# An antibody Fv against an Enterobacter antitoxin

The starting antibody covered a mixed surface on an antitoxin from the Enterobacter cloacae complex, where strands bearing aromatic and aliphatic side chains lay beside acidic groups. Every structure and outcome here came from computation, not from experiment.

Target sequence: MKSYITVHSCIIGSGNDFEIDYSSDCMHFEKRDKAIKHGLKNQGSDDFNVGVVDDGRLVSLDWMNEVVSSDPDELHKIELAIGLND

Starting Fv: VH: QVQLVQSGAEVKKPGASVKVSCKASGYSSDLNYISWVRQAPGQGIEWMGWIFFYNDNTNYAQKVQGRVTMTTDRSTSTAYMDLRSLRSDDTAVYYCARHLPPISPNSTYYLSMIVWGQGTTVTVSS VL: DVVMTQSPLSLPVTLGQPASISCRSSQSLVDSNGNNNLNWFQQRPGQSPRRLIYKASNLASGVPDRFSGSGSGTDFTLKISRVEAEDVGFYYCMQNKQLPLTFGGGTKVEIK

This is the structural model for those sequences.
């Protein structure tokens, strides 16, 4: 069963030496629209991604329906960083 | 959908400066890279540089380095491009374009120009 | 800088016929993750460009499936399976492998 979360990324550093911090409140929504509404209300902006979670795994990230990542290795790192299964 | 709204057309003389604005409609954004590009009449598209709203980091194309300054006003979700020492070959339509949020330092995929402003015509003539 | 070369520069087509546009880069656009950092944009007359294809072969949101992209490394192709009247305009490839971001010179698609 799929659920939807919001994922925030914050860039640390500049130029070629930047890192990206990921965070999420890991609130799961049954519908994409509810996750988007949550993100807009909680962030006060569109500075968040929607994560699709399937069977406890992050399987995609998108920004306003535009795919940002579907790469399993990339998503696994983000999954760990946000503590999806803590 | 999200729109970028640019300031109106400008007519300038050689040697003058122009400052074009680009406002994000409907949302404020901190993690937004904005590129500026230009398109001379009957010509292709030339990338001029980008600015990151969060920390005002810039990267300018070498051709315009020293003549361009890109800035932001986060309180109004507006990016600015100031081009100085205008020449006739700066006559073009100038576009701002919003990128995807970055997701990995090992990828430049996010520099994809997914939302474009309507364009601002700048004419430089004697 | 990565030089992007498009061909043809002008492509007159008959409605309902296929169209094919080529883009070649002076350097490989494959990154360390194996992605091809190549995008296709459409610019209709009097309008801003819009993204059609990302990562060489992925269709952007809201783009009709008559558009497709293929290729890898330095050689890329945009195809329109059946040209429609609204497909008239300019098409540009763009590489986002490295800065500066660079565009092909464009291909004008027009109905003959």
């Amino acid at each position: 069963m799929k659920s939807y979360i919001t994922v925030h990324s914050c860039i640390i550093g500049s130029g070629n030496d930047f890192e990206i911090d990921y965070s999420s409140d890991c609130m799961h929504f049954e519908k994409r629209d509810k996750a988007i509404k949550h993100g807009l209300k909680n962030q006060g902006s569109d500075d968040f991604n929607v994560g699709v979670v399937d069977d406890g795994r992050l399987v995609s990230l998108d920004w306003m329906n535009e795919v940002v990542s579907s790469d399993p290795d990339e998503l696994h790192k983000i999954e760990l960083a946000i503590g999806l299964n803590d | 959908q999200v729109q970028l709204v640019q300031s109106g057309a400008e007519v300038k003389k050689p040697g003058a400066s122009v400052k074009v604005s680009c406002k994000a409609s409907g949302y404020s954004s901190d993690l937004n890279y904005i590129s500026w590009v230009r398109q001379a009449p009957g010509q292709g598209i030339e990338w001029m540089g980008w600015i990151f709203f969060y920390n005002d980091n810039t990267n300018y194309a070498q051709k315009v380095q020293g003549r361009v300054t890109m800035t932001t006003d986060r309180s109004t979700s507006t990016a600015y491009m100031d081009l100085r020492s205008l020449r006739s070959d700066d006559t073009a339509v100038y576009y701002c374009a919003r990128h995807l949020p970055p997701i990995s330092p090992n990828s430049t995929y996010y520099l994809s120009m997914i939302v474009w402003g309507q364009g601002t015509t700048v004419t430089v003539s004697s | 800088d990565v030089v992007m070369t498009q061909s043809p520069l002008s492509l007159p087509v008959t409605l309902g016929q296929p169209a094919s546009i080529s883009c070649r880069s002076s350097q490989s656009l494959v990154d360390s993750n194996g992605n091809n950092n190549l995008n296709w944009f459409q610019q209709r007359p009097g309008q801003s460009p819009r993204r059609l294809i990302y990562k060489a072969s992925n269709l952007a949101s809201g783009v009709p499936d008559r558009f497709s992209g293929s290729g890898s490394g330095t050689d890329f192709t945009l195809k329109i399976s059946r040209v429609e009247a609204e497909d008239v305009g300019f098409y540009y490839c763009m590489q986002n492998k490295q800065l500066p971001l660079t565009f092909g010179g464009g291909t004008k698609v027009e109905i003959k």

Residues are numbered sequentially along each chain, not by an antibody convention. Each step was compared with the template, the best design up to that point, and a higher rank meant better predicted binding.

## The heavy-chain loops and the strand surface

Step 1 made the heavy-chain changes Ser28Glu and Phe52Ile. The serine had grazed target Ser45 and Asp46, and the phenylalanine had rested on target Ile11. The variant ranked lower and could not be placed reliably. A carboxylate near target Asp46 may have been repelled, or the lost ring may have mattered.

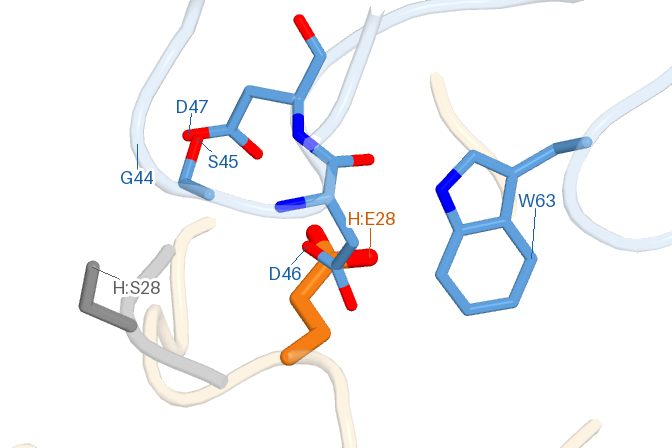
Heavy-chain Ser28Glu, overlaid on the template's pose near target Ser45 and Asp46, with the old side chain gray, the new one orange and target residues blue. These views use one predicted model apiece and draw its polar contacts as dashes; the text follows the consensus of the predictions, so the two can differ.

Step 2 combined heavy-chain Arg98Thr and Pro101Met. Both original residues had lain against target Trp63, and the arginine had formed a salt bridge with target Asp46. The pair ranked far lower, with no dependable binding geometry. Threonine could not keep that charge pairing, and losing proline probably loosened CDR-H3.

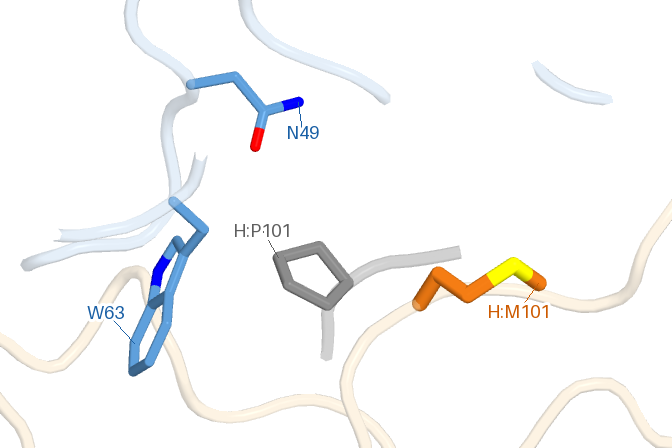
Heavy-chain Pro101Met, overlaid on the template's pose beside target Asn49 and Trp63.

In step 3, heavy-chain Leu31Glu replaced a leucine lying against target Asp47, and heavy-chain Tyr110Arg replaced a tyrosine that brushed target Phe18. This design ranked far lower, and its placement was uncertain. Putting an acid beside an aspartate was a plausible cause.

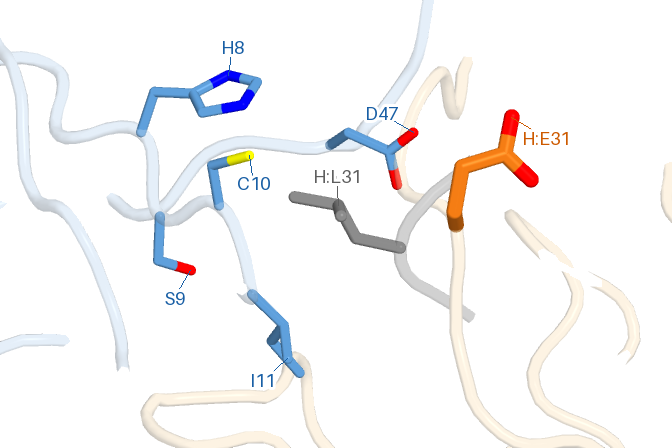
Heavy-chain Leu31Glu, overlaid on the template's pose near target Ile11 and Asp47.

Step 4 introduced heavy-chain Asn32His, at a position without lasting target contact, and Pro102Ile, where proline had met target Ile11. The result ranked higher and became the template. The histidine also made no lasting contact, but the isoleucine settled on target Phe18 and Ile20. Heavy-chain Leu31 now reached target Ile11, and heavy-chain Asn55 hydrogen-bonded to the target Gly15 backbone. A branched hydrocarbon probably suited this nonpolar patch, though neither change was tried alone.

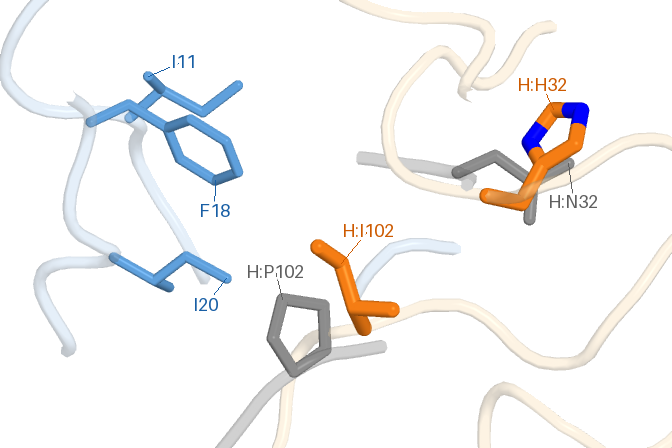
Heavy-chain Pro102Ile and Asn32His, with target Ile11, Phe18 and Ile20.

## Around target Trp63 and Asp47

Step 5 joined heavy-chain Pro101Trp and Ile114Trp with light-chain Tyr54His. The proline and isoleucine had touched target Trp63, and the tyrosine target Glu66. The combination ranked far lower and yielded no trustworthy complex. Two added indole rings may have crowded the target's own.

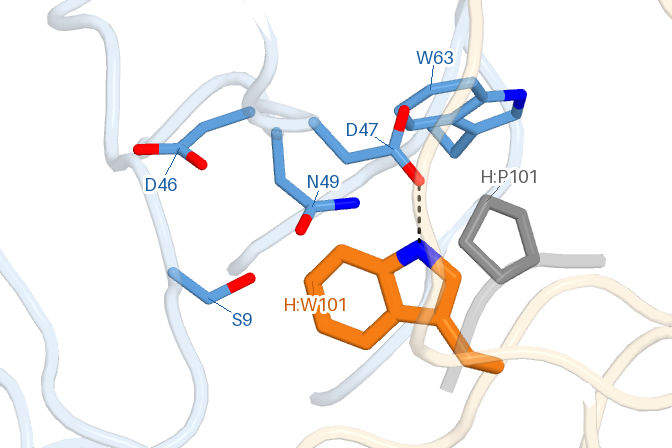
Heavy-chain Pro101Trp beside target Asn49 and Trp63.

Step 6 brought heavy-chain Ser28Phe, Asn55Ser and Pro105Ile. Of the old residues, only the asparagine had held a steady contact, its bond to target Gly15. The variant ranked far lower. The phenylalanine skimmed target Ser45, the isoleucine met target Phe18, and the new serine had no regular partner. Shortening the asparagine may have cost more than the added packing returned.

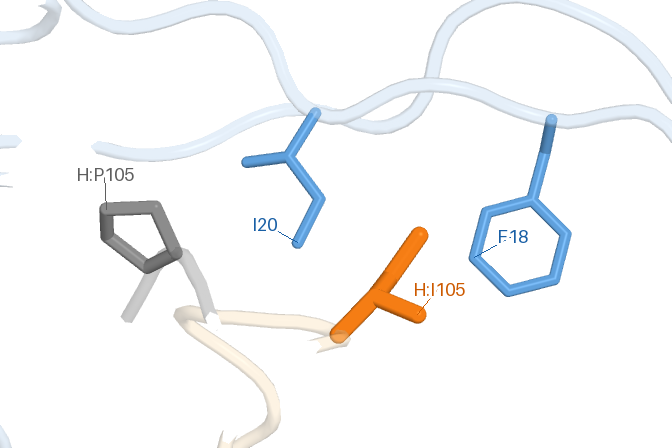
Heavy-chain Pro105Ile near target Phe18 and Ile20, with the earlier binder overlaid on the new pose.

Step 7 paired heavy-chain Ser29Gly with Ser107Thr. The first serine had hydrogen-bonded to target Asp47, and the second had lightly touched target Val68 and Glu74. This design ranked far higher, and both changes were carried forward. Glycine only grazed the aspartate and threonine had no steady contact, while heavy-chain Pro101 gained packing on target Val68 and heavy-chain Ile103 on target Glu74. The changed residues' own contacts did not explain the gain; glycine may have let CDR-H1 adopt a better-fitting shape.

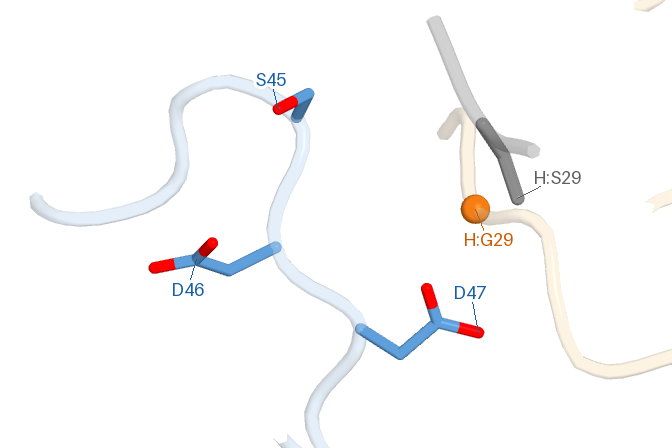
Heavy-chain Ser29Gly beside target Ser45, Asp46 and Asp47.

Step 8 made heavy-chain Tyr54Phe, Asn57Asp and Pro105Arg. The tyrosine had rested on target Ile11, the asparagine had hydrogen-bonded to target Asn16, and the proline had covered target Phe18 and Ile20. The rank stayed about level, and the template was kept. Phenylalanine preserved the tyrosine's contact, while aspartate lost the hydrogen bond. Arginine packed on target Phe18 and bonded to the backbone of target Asn16 and Phe18, so gains and losses may have cancelled.

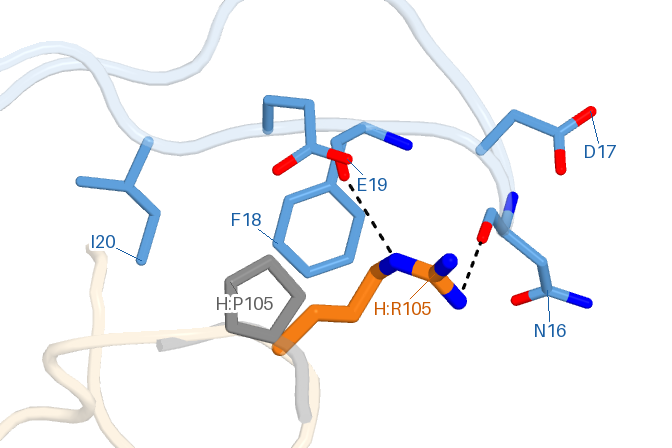
Heavy-chain Pro105Arg with target Asn16, Phe18 and Ile20.

Step 9 comprised heavy-chain Ser28Thr, Leu31Trp and Ile114Asp. The serine's backbone had bonded to target Gln43. The leucine had touched target Ile11, Ile20 and Asp47, with a backbone bond to the last, and the isoleucine had met target Trp63. The trio ranked far lower and had no reliable orientation. Tryptophan was perhaps too large for the leucine's niche, and aspartate too polar for the target's ring.

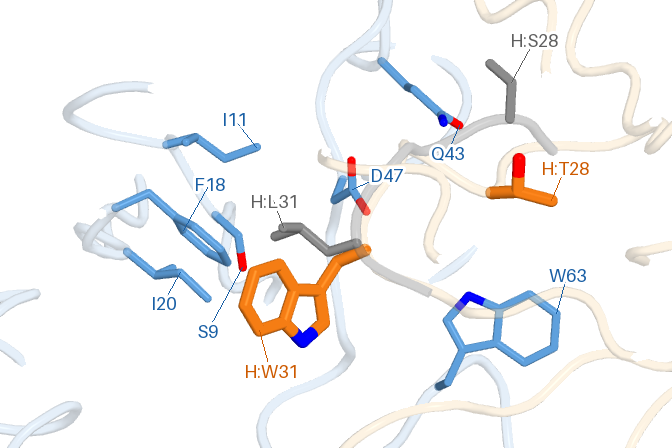
Heavy-chain Leu31Trp and Ser28Thr, overlaid on the template's pose near target Ile11, Ile20, Gln43 and Asp47.

Step 10 coupled heavy-chain Tyr27Phe with Arg98Gly. The tyrosine had nestled among target Leu40, Gln43, Phe48, Trp63 and Met64 and hydrogen-bonded to the Phe48 backbone, while the arginine had lain on target Trp63. The design ranked far lower, with no credible placement. Loss of either the hydroxyl or the arginine's long side chain could have been responsible.

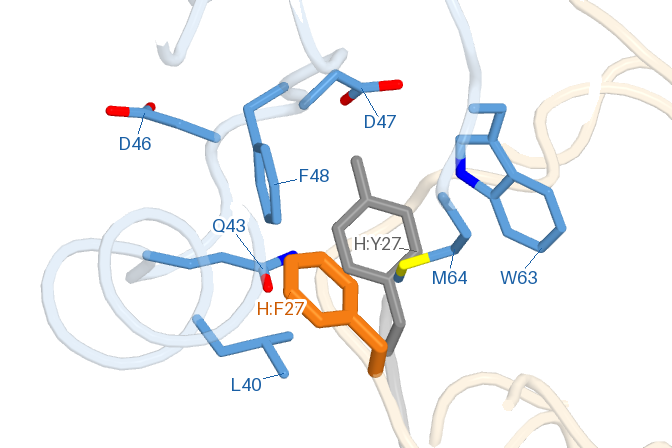
Heavy-chain Tyr27Phe, overlaid on the template's pose among target Leu40, Gln43, Phe48, Trp63 and Met64.

## CDR-H2 and the light-chain edge

Step 11 combined heavy-chain Asp30Glu and Tyr54Phe with light-chain Ala60Ser. The aspartate's backbone had bonded to target Asp47, the tyrosine had touched target Ile11, and the alanine had brushed target Glu66. The variant ranked higher and served as the next template. Glutamate and serine kept their predecessors' contacts, while phenylalanine spread across target Ile11, Ser14 and Phe18. Losing the hydroxyl may have let the ring sit closer, but the same change had accompanied a level result in step 8, so its share was uncertain.

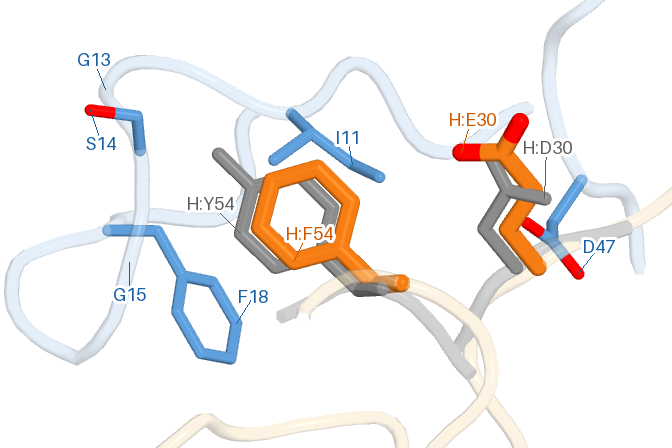
Heavy-chain Tyr54Phe and Asp30Glu, with target Ile11, Ser14, Phe18 and Asp47.

In step 12, heavy-chain Arg98Trp replaced the arginine on target Trp63. Light-chain Ser61Tyr replaced a serine that touched target Asn65 and bonded through its backbone to target Glu66. The pair ranked lower. Both new residues kept those contacts and others appeared nearby, so the contacts left the decline unexplained. Losing a positive charge near an acidic surface was one possibility.

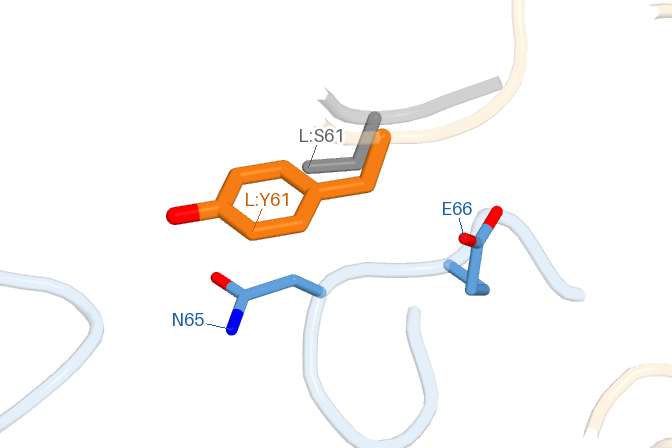
Light-chain Ser61Tyr beside target Asn65 and Glu66.

Step 13 made heavy-chain Tyr109Ser, where tyrosine had no lasting contact, and Ile114Val, where isoleucine lay on target Trp63 and Glu66. The design ranked about the same and was not adopted. Serine also stayed clear of the target, valine kept both contacts, and others came and went elsewhere. A slightly smaller aliphatic side chain apparently sufficed.

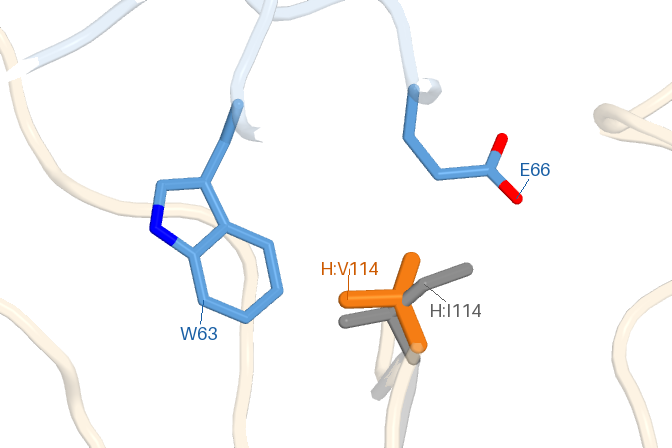
Heavy-chain Ile114Val against target Trp63 and Glu66.

Step 14 tried heavy-chain Asn55Leu and Ile102Thr. The asparagine had touched target Gly15 and bonded to its backbone, and the isoleucine had rested on target Phe18. This variant ranked far lower. Leucine packed on target Ser14, Gly15 and Phe18 without the bond, threonine only grazed target Ile20, and heavy-chain Ser28 lost its bonds to target Gln43. Each change seemed to supply the wrong polarity for its site.

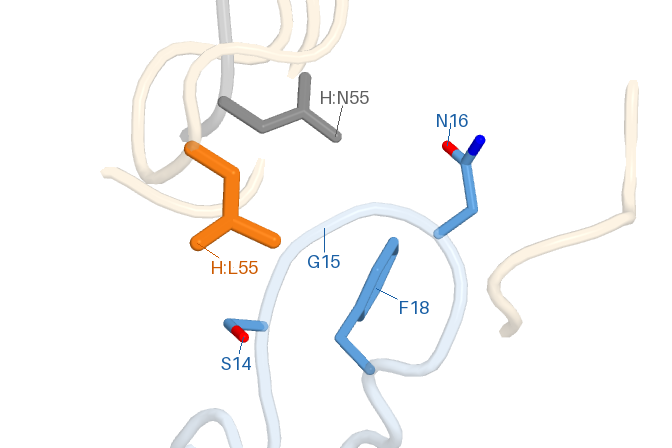
Heavy-chain Asn55Leu beside target Ser14, Gly15 and Phe18.

## CDR-H3 and its neighbours

Step 15 combined heavy-chain Phe54Lys and Ile103Gly. The phenylalanine had covered target Ile11, Ser14 and Phe18. The isoleucine had packed against target Leu61 and Glu74, its backbone bonded to target Tyr22. The result ranked far lower and could not be positioned with confidence, plausibly because two hydrophobic anchors went at once.

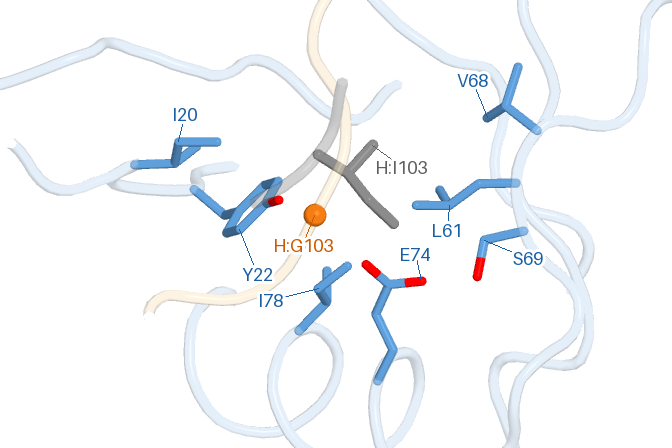
Heavy-chain Ile103Gly near target Tyr22, Leu61 and Glu74.

Step 16 grouped heavy-chain Glu30Ile, Ile102Thr and Ile103Gly. The glutamate's backbone had bonded to target Asp47, and the two isoleucines had engaged target Phe18 and target Tyr22, Leu61 and Glu74, respectively. The design ranked far lower. The new isoleucine kept the backbone bond and reached target Ile11, but threonine had no stable contact and glycine merely skimmed target Glu74. Heavy-chain Leu100 and Pro101 also lost packing, suggesting that the isoleucine pair had helped seat the loop.

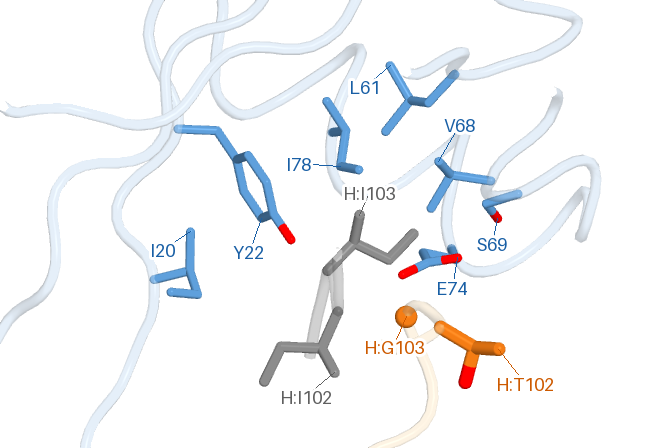
Heavy-chain Ile103Gly and Ile102Thr, with target Ile20, Tyr22, Leu61 and Glu74.

Step 17 made heavy-chain Leu100Ile and Val115Tyr. Both old residues had touched target Trp63, and the leucine had also reached target Val68. The variant ranked lower. Both replacements kept the tryptophan contact, but isoleucine missed target Val68, which heavy-chain Tyr109 now touched. Some CDR-H1 contacts also vanished, so altered branching or added bulk may have shifted the fit.

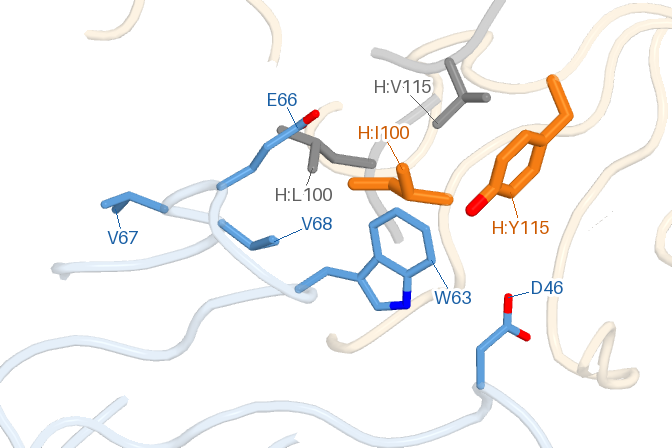
Heavy-chain Leu100Ile and Val115Tyr, with target Trp63 and Val68.

## The whole interface

The best design came from step 11. It ranked far higher than the start and had a confidently predicted interface. It carried heavy-chain Ser29Gly, Asp30Glu, Asn32His, Tyr54Phe, Pro102Ile and Ser107Thr, plus light-chain Ala60Ser.

Final Fv: VH: QVQLVQSGAEVKKPGASVKVSCKASGYSGELHYISWVRQAPGQGIEWMGWIFFFNDNTNYAQKVQGRVTMTTDRSTSTAYMDLRSLRSDDTAVYYCARHLPIISPNTTYYLSMIVWGQGTTVTVSS VL: DVVMTQSPLSLPVTLGQPASISCRSSQSLVDSNGNNNLNWFQQRPGQSPRRLIYKASNLSSGVPDRFSGSGSGTDFTLKISRVEAEDVGFYYCMQNKQLPLTFGGGTKVEIK

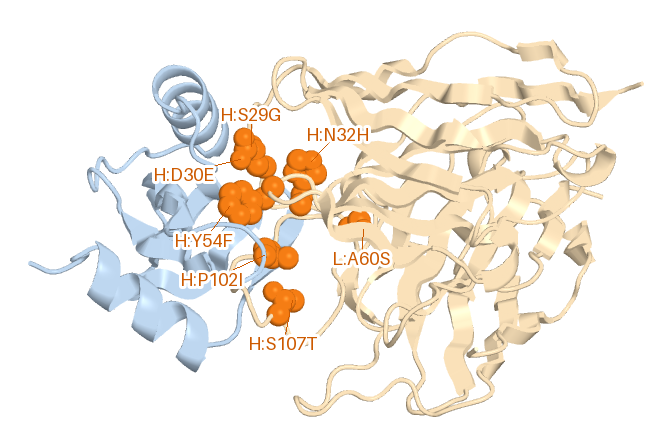
The final complex, with the target pale blue, the binder pale orange and side chains that differ from the start as orange spheres.

The predictions favored nonpolar cover over target Ile11, Phe18 and Ile20, supplied by heavy-chain Leu31, Phe52, Phe54 and Ile102, with heavy-chain Ile103 reaching target Leu61. Around target Trp63, they favored heavy-chain Tyr27, Arg98, Leu100 and Pro101, with modest aliphatic side chains at heavy-chain positions 114 and 115. At the rim, they favored heavy-chain Gly29 and hydrogen bonds from heavy-chain Ser28 and Asn55, while light-chain Arg51 paired with target Glu66.

Because changes always came in groups, single-position preferences remained inferences. The predictions argued against extra bulk around target Trp63, acids at heavy-chain positions 28, 31 and 114, smaller or more polar replacements for the two central CDR-H3 isoleucines, and giving up the hydrogen bond to the target Gly15 backbone.